User: What surface does this nanobody cover on its target, a head-tail connector protein from Sutterellaceae?

Target: MSDYKSNPLVSVKELCDYVRCEPGIDDDLLSSLALAATGQCQHYVTREELTVGGTDGGKFPAITEPQFAQIQLWIKAHVAYWYNHRESAGQKLEIQPSVKYLLDSVRTYD

Starting nanobody: QVQLVESGGGLVQPGGSLRLSCAASGSTFSISVMGWYRQAPGKQRELVAHIDFNGGTDYADSVKGRFTISRDNAKNTVYLQMNSLKPEDTAVYYCNEGALRYTSSGVRIVGLHDSWGQGTQVTVSS

In silico complex, binder last:
């Protein structure tokens, strides 16, 4: 089994569709934002292992399809926020309150 | 428990085509990594292709350009389109389900070898 390189939790194509950008133009930027948001997601949920798919999550339960949808929406909203603020100095966009808590069902506490 | 049922195998002539199907039962199909493997008589089982939840694919060098893996999440089914078949492609083909595991050191595929079904026989001969 080969090691898998970095794989964001949401694809560049899906993010491009979400922010309605022209395909192929901002792929590198969206990839960087997707990886950054994936890292923040991992930090917020505080799991040593986050397993997507299958039935054996290792140290933690595997992510369910509803939980994965919550993760993906959280990432899309954060990437869209960063993407839009990158281009428009002085404009303020706020992440919807309903998005802020999407990861609570996945988060572990000490 | 996940159940995987392979189908679509058969006897074809060299240069022919077949489409294999793998029906999965389970609540995580759409977010799982799906893979196709094959085992020829007297040989070890080898990876043919896999596809992740982002639609990213990877193929064994021996099948690149001839085989295409795809998935239909509405039907919980993964496909392997096999074109330009050669006698060397003769094998029992198996599908399997795995996961992406994220850690501080990176992402890896896990679980693809945990269980196997009966497979579907593909025979390429004159």
């Amino acid at each position: 089994m080969s090691d898998y390189k970095s794989n964001p939790l949401v694809s560049v194509k899906e993010l491009c569709d979400y922010v309605r950008c022209e395909p192929g133009i901002d792929d590198d930027l969206l990839s960087s934002l997707a990886l950054a948001a994936t890292g923040q997601c991992q930090h917020y949920v505080t799991r040593e292992e986050l397993t997507v798919g299958g039935t054996d999550g290792g140290k933690f339960p595997a992510i369910t399809e509803p939980q994965f949808a919550q993760i993906q929406l959280w990432i899309k909203a954060h990437v869209a926020y960063w993407y839009n603020h990158r281009e428009s100095a002085g404009q303020k966009l706020e992440i919807q309150p309903s998005v802020k808590y999407l990861l609570d069902s996945v988060r572990t506490y000490d | 428990q996940v159940q995987l049922v392979e189908s679509g195998g058969g006897l074809v002539q060299p240069g022919g085509s077949l489409r294999l199907s793998c029906a999965a039962s389970g609540s995580t199909f759409s977010i799982s990594v799906m893979g196709w493997y094959r085992q020829a008589p007297g040989k070890q089982r080898e990876l043919v292709a896999h596809i992740d939840f982002n639609g990213g694919t990877d193929y064994a060098d021996s099948v690149k350009g001839r085989f295409t893996i795809s998935r239909d999440n509405a039907k919980n089914t993964v496909y392997l389109q096999m074109n330009s078949l050669k006698p060397e492609d003769t094998a029992v083909y198996y599908c399997n389900e795995g996961a992406l595991r994220y850690t501080s050191s990176g992402v890896r595929i896990v679980g693809l070898h945990d269980s196997w079904g009966q497979g579907t026989q593909v025979t390429v001969s004159s």

Advisor: It covers the target's N-terminal loop around Tyr4 and Leu9, the strand from Leu50 to Val52, the glycine-rich loop after it, and helical residues including Gln42, Glu65 and Phe68. Numbering is sequential along each chain, with no antibody scheme. All structures and effects here are computed, and none is confirmed by experiment. Each variant is compared with the template, the best design so far.

User: In the binder, Phe53 of CDR2 touches target Leu9, Val52 and Phe68, while Leu100 of CDR3 touches target Tyr4 and bonds to the Val52 backbone. What do F53P and L100V do?

Advisor: Predicted binding is sharply reduced. Pro53 makes no lasting contact, and Val100 keeps the backbone bond but loses Tyr4. Both smaller side chains probably leave hydrophobic surface uncovered.

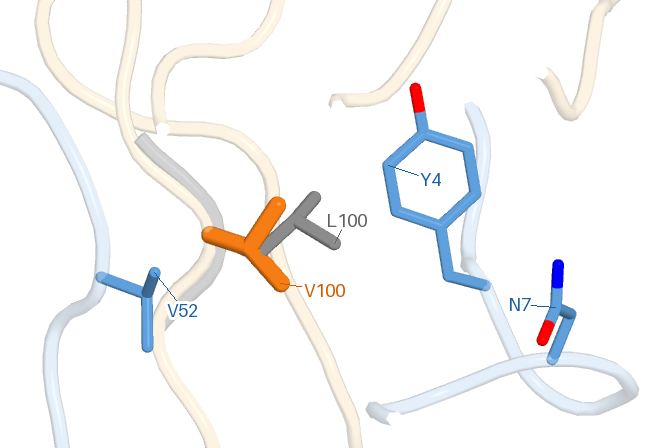
L100V beside target Tyr4, Asn7 and Val52, with the old side chain gray, the new one orange and target residues blue. Each close-up shows one of several predicted models, with close polar atoms joined by dashes; the text counts only contacts that most of the models share.

User: What about H50M with R101N? Binder His50 rests against target Tyr4; Arg101 lies along target Glu49 and hydrogen-bonds to Thr51 and the Asp56 backbone.

Advisor: The pair is expected to hurt badly. No reliable placement emerges, so contacts cannot explain it, though asparagine lacks arginine's reach and charge.

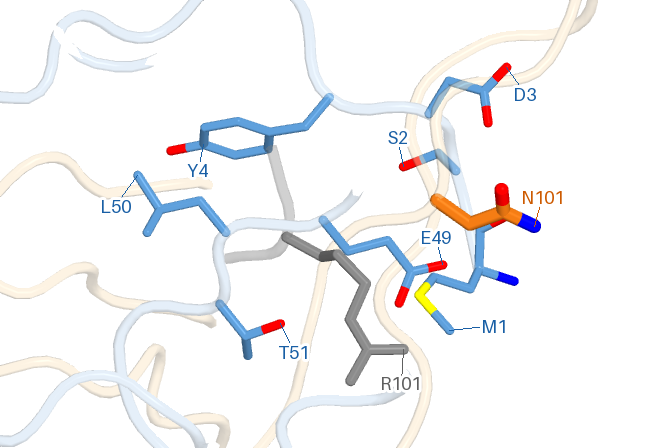
R101N overlaid on the template's pose, near target Glu49, Leu50 and Thr51.

User: And G98Y with R101T? Binder Gly98 only grazes target Gly53 and Gly54.

Advisor: This is predicted to destabilize the complex severely, leaving its arrangement uncertain. Tyrosine may crowd the target's loop, or threonine may fall short of arginine's partners.

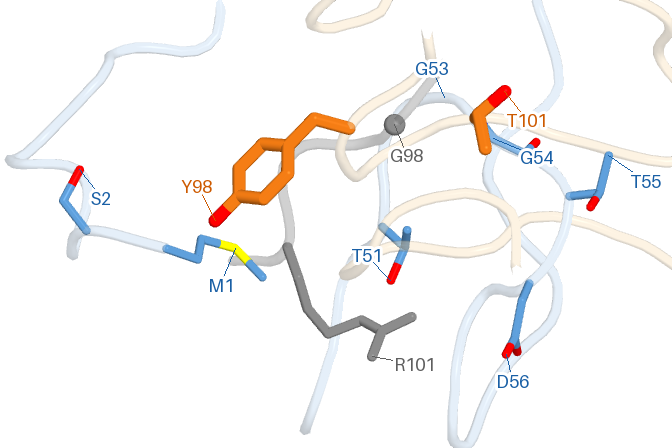
R101T and G98Y overlaid on the template's pose, near target Thr51, Gly53, Gly54 and Asp56.

User: How do T28P, G55R and G98A fare? In CDR1, binder Thr28 hydrogen-bonds to the target's Gly54 backbone; binder Gly55 has no regular partner.

Advisor: Predicted binding is improved, and this variant becomes the template. Pro28 trades the hydrogen bond for contact with target Gly53, Gly54, Thr55 and Glu65, and binder Glu97 now meets Gly54. Arg55 stays free, and Ala98 still only skims the target. Proline's ring may suit this exposed backbone, but no edit is tested alone.

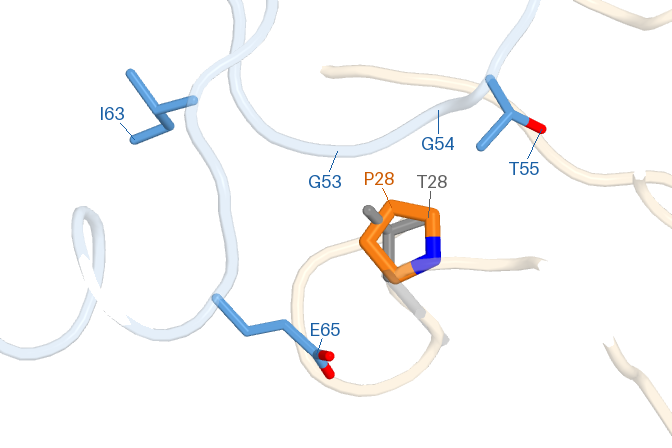
T28P beside target Gly53, Gly54, Thr55 and Glu65.

User: Binder Tyr102 touches target Leu9, Thr38, Gln42 and Val52, with hydrogen bonds to Asn7, Gln42 and Leu50. Binder Arg108 forms a salt bridge with target Asp3. What follows from Y102V and R108N?

Advisor: A large drop in predicted binding. Val102 keeps the Leu50 backbone bond but no longer reaches Asn7 or Val52, and Asn108 just brushes Asp3. Poorer filling and the lost charge pair may both matter.

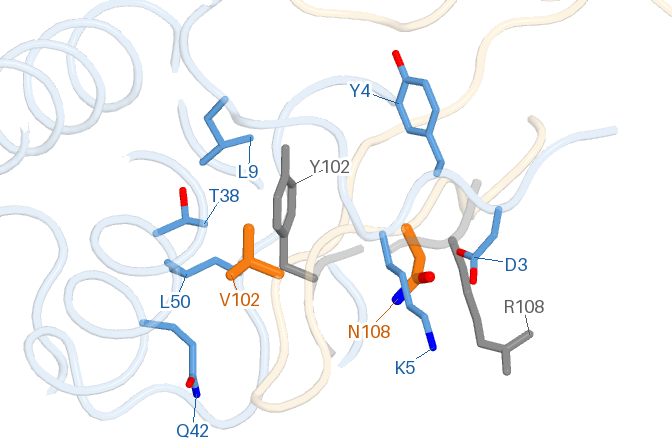
Y102V and R108N among target Asp3, Leu9, Thr38, Gln42 and Leu50.

User: Take F53Y, N54K and R101L. Binder Asn54 hydrogen-bonds to target Asn7 and the Pro8 and Ser11 backbones, and Arg101 now has a salt bridge to target Glu49.

Advisor: They are expected to hurt greatly, and the binder's position is unresolved. Leucine cannot form that bridge, and lysine may fit asparagine's bonding network poorly.

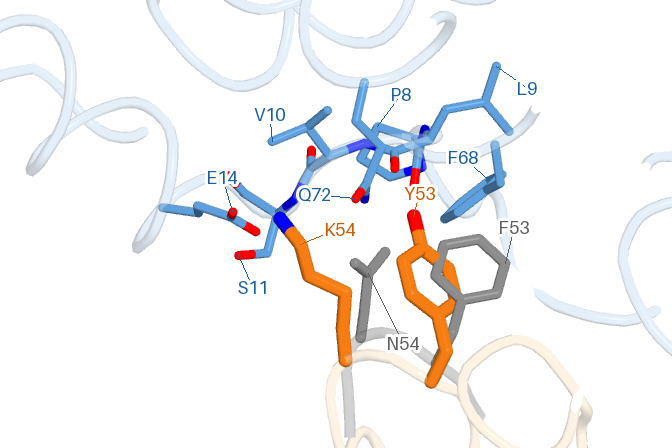
F53Y and N54K overlaid on the template's pose, near target Pro8, Leu9, Ser11 and Phe68.

User: What if F53L and R101H replace the ring against target Phe68 and the arginine at target Glu49?

Advisor: Predicted binding is again much reduced, with no dependable docking. Leucine preserves hydrophobicity, but histidine is shorter than arginine and mostly neutral; either edit could be responsible.

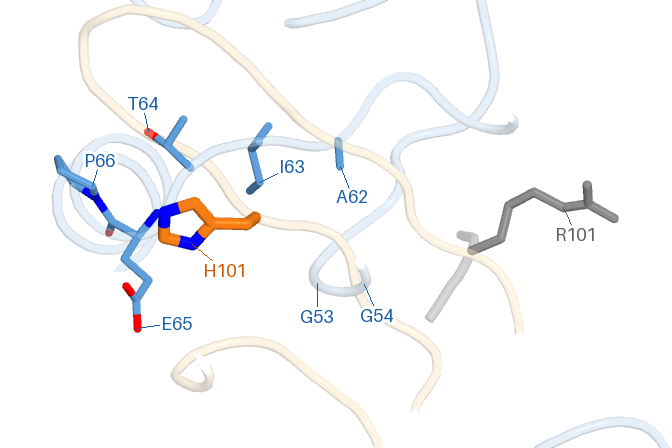
R101H overlaid on the template's pose, near target Gly53, Gly54, Ile63 and Glu65.

User: Binder Ile31 touches target Val52, Gly53, Glu65 and Phe68, and Ile109 touches target Tyr4. What about I31L and I109L?

Advisor: These are predicted to stabilize the complex, and both enter the template. Leu31 retains all but Gly53. Leu109 keeps Tyr4 and adds a backbone bond to target Ser2, while binder Arg108 and Val110 meet target Met1. Binder Pro28 loses Glu65, and Glu97 loses Gly54. Leucine's different branching may let CDR3 settle along the target's N-terminus, though the edits cannot be separated.

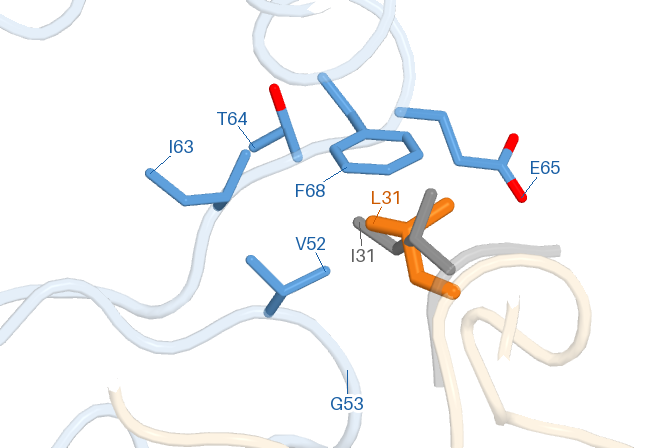
I31L beside target Val52, Gly53, Glu65 and Phe68.

User: Then L109E and V110A, at the binder residues touching target Ser2, Tyr4 and Met1?

Advisor: Expect them to hurt substantially. The binder shifts, and neither new residue holds a contact. A charge and a small methyl group probably cover Tyr4 and Met1 poorly.

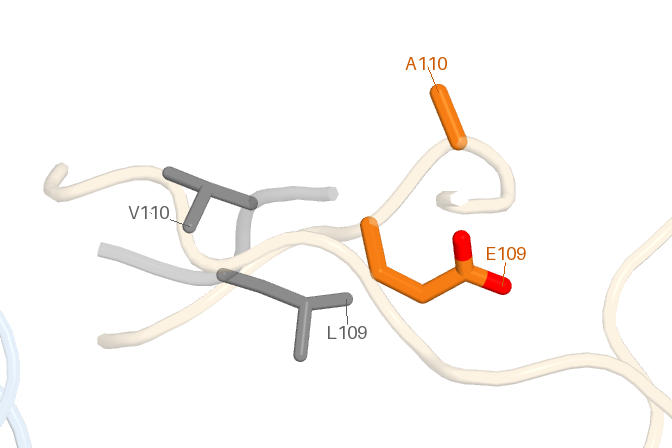
L109E and V110A, with the template laid onto the new pose and no target residue near enough to draw.

User: Consider G26F, S32A and Y102G. Binder Gly26 has no consistent contact, Ser32 hydrogen-bonds to the target's Gly54 backbone, and Tyr102 sits between target Leu9 and Val52.

Advisor: Together they are predicted to destabilize the complex heavily, and no trustworthy structure results. Removing tyrosine's ring and serine's hydroxyl plausibly costs both packing and hydrogen bonds.

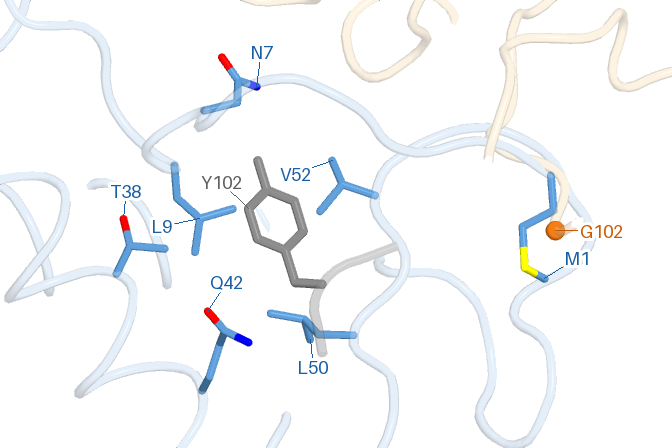
Y102G overlaid on the template's pose, among target Leu9, Thr38, Gln42 and Val52.

User: What of N54S, S104G and L109P? Binder Asn54 bonds to target Asn7, Pro8 and Ser11, Ser104 grazes target Gln42, and Leu109 holds target Ser2 and Tyr4.

Advisor: Predicted binding is strongly reduced. Ser54 bonds to target Glu14 instead, and Gly104 skims target Glu48. Pro109 touches Met1 and Tyr4 but loses the Ser2 bond, perhaps because proline has no backbone NH.

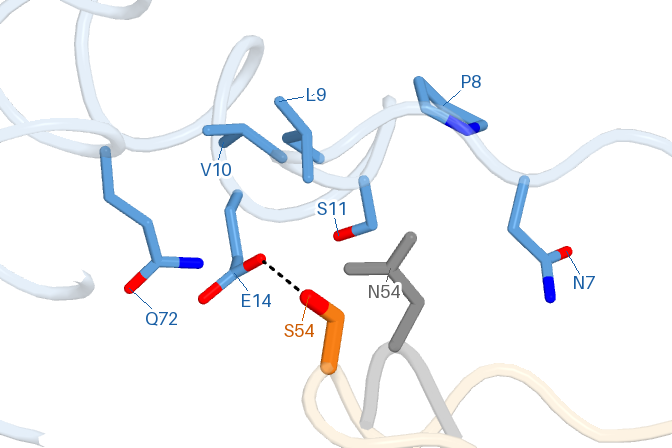
N54S near target Asn7, Pro8, Ser11 and Glu14.

User: And T57D, R101N and V107I? Binder Thr57's backbone bonds to target Lys5, Arg101 pairs with target Glu49, and Val107 lies against target Tyr4, bonded backbone to backbone.

Advisor: The combination is expected to hurt considerably. The placement is too uncertain to interpret, although losing arginine's salt bridge is a reasonable suspect.

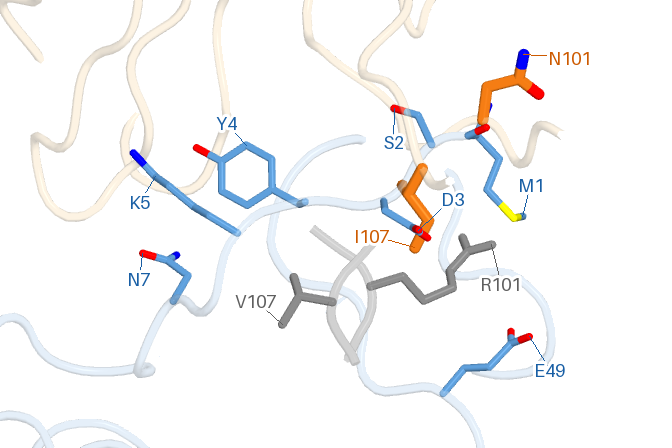
R101N and V107I overlaid on the template's pose, near target Tyr4, Lys5 and Glu49.

User: Binder Ala99 touches target Gly53, and Tyr102 spans target Asn7 to Val52. How do A99G and Y102I compare?

Advisor: Predicted binding is greatly reduced. Gly99 makes only glancing contact. Ile102 touches target Leu9, Thr38 and Leu50 but loses Asn7, Gln42 and Val52. As with valine, a branched side chain seems unable to replace tyrosine's ring and hydroxyl.

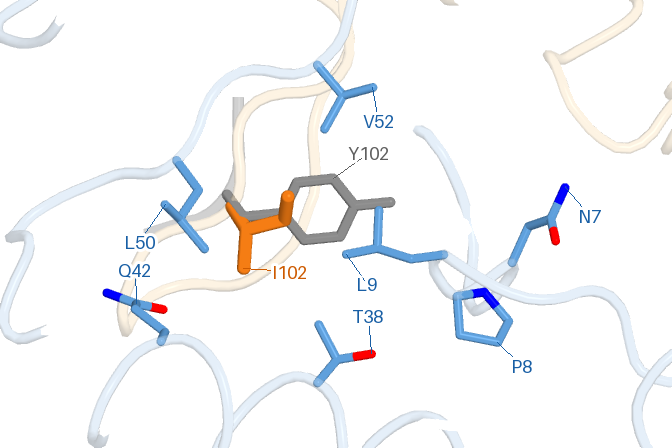
Y102I among target Asn7, Leu9, Thr38, Leu50 and Val52.

User: What happens with D52N and V107I? Binder Asp52 and Val107 both touch and hydrogen-bond to target Tyr4.

Advisor: They are predicted to destabilize the complex markedly. Ile107 keeps its contacts and adds target Lys5, but Asn52 leaves Tyr4 for target Asn7, and binder Asn54, Thr57 and Tyr102 lose hydrogen bonds. Aspartate's carboxylate may organize this network, though isoleucine's bulk could also disturb it.

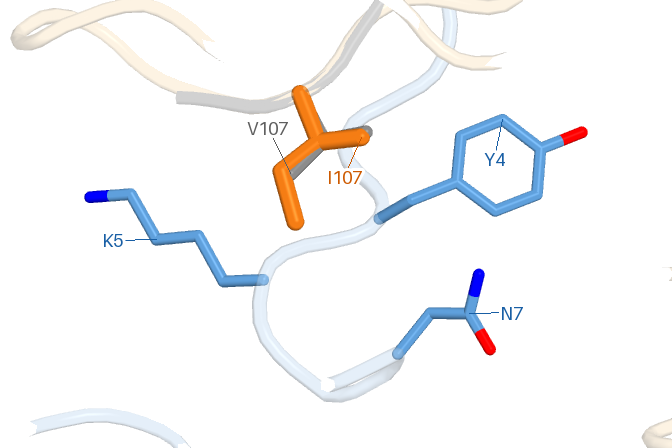
V107I beside target Tyr4, Lys5 and Asn7.

User: How about N54S, R101F and V110F, at the binder's contacts with target Ser11, Glu49 and Met1, respectively?

Advisor: The loss in predicted binding is large, and no clear binding mode appears. Phenylalanine at 101 offers neither charge nor side-chain hydrogen bonds, but the other edits may contribute.

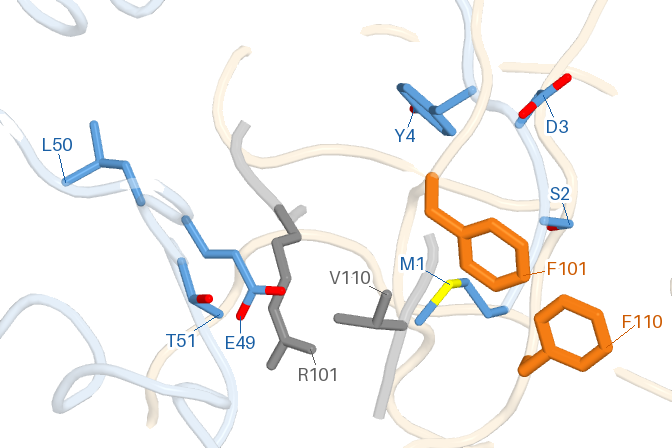
R101F and V110F overlaid on the template's pose, near target Met1, Glu49 and Thr51.

User: And L31F with R101Y? Binder Leu31 touches target Val52, Glu65 and Phe68; Arg101 engages target Glu49, Thr51 and Asp56.

Advisor: These are expected to hurt severely, with the pose left in doubt. Phenylalanine may be too bulky there, and tyrosine cannot supply the salt bridge.

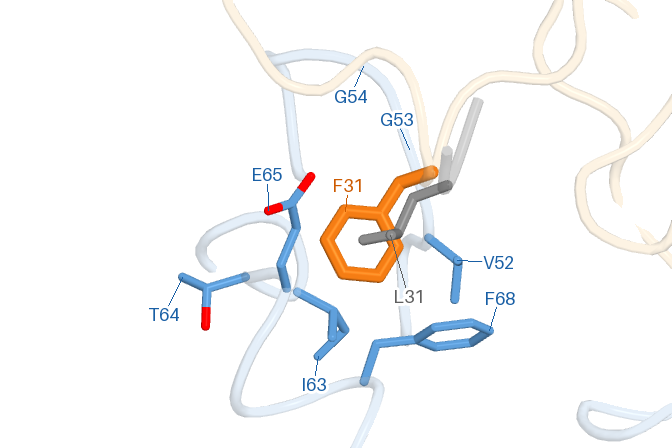
L31F overlaid on the template's pose, near target Val52, Glu65 and Phe68.

User: Which design comes out best?

Advisor: The template carrying T28P, I31L, G55R, G98A and I109L. Its modelled interface is confident, and predicted binding is much improved over the start.

Final nanobody: QVQLVESGGGLVQPGGSLRLSCAASGSPFSLSVMGWYRQAPGKQRELVAHIDFNRGTDYADSVKGRFTISRDNAKNTVYLQMNSLKPEDTAVYYCNEAALRYTSSGVRLVGLHDSWGQGTQVTVSS

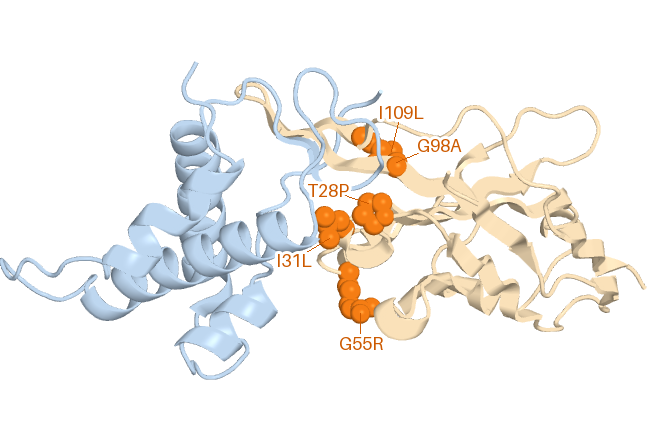
The final complex, with the target pale blue, the binder pale orange and side chains that differ from the start as orange spheres.

User: So what does this target want from a binder?

Advisor: The predictions favor hydrophobic cover for target Leu9, Val52 and Phe68, supplied by binder Leu31, Phe53 and Tyr102, with Pro28 against the glycine-rich loop. Target Tyr4 is best served by nonpolar Leu100, Val107 and Leu109, plus a hydrogen bond from Asp52. CDR3 backbone bonds run along the target's strand and N-terminus, and binder Asn54 supplies an amide for the neighboring loop.

They also favor long, positive side chains at binder Arg101 and Arg108, facing target Glu49 and Asp3. Every variant replacing Arg101 lacks a reliable pose, though each carries other edits too. Since edits always come in groups, these preferences are inferences, but the predictions argue against replacing Arg101, shrinking Phe53 or Tyr102, and putting glutamate or proline at binder position 109.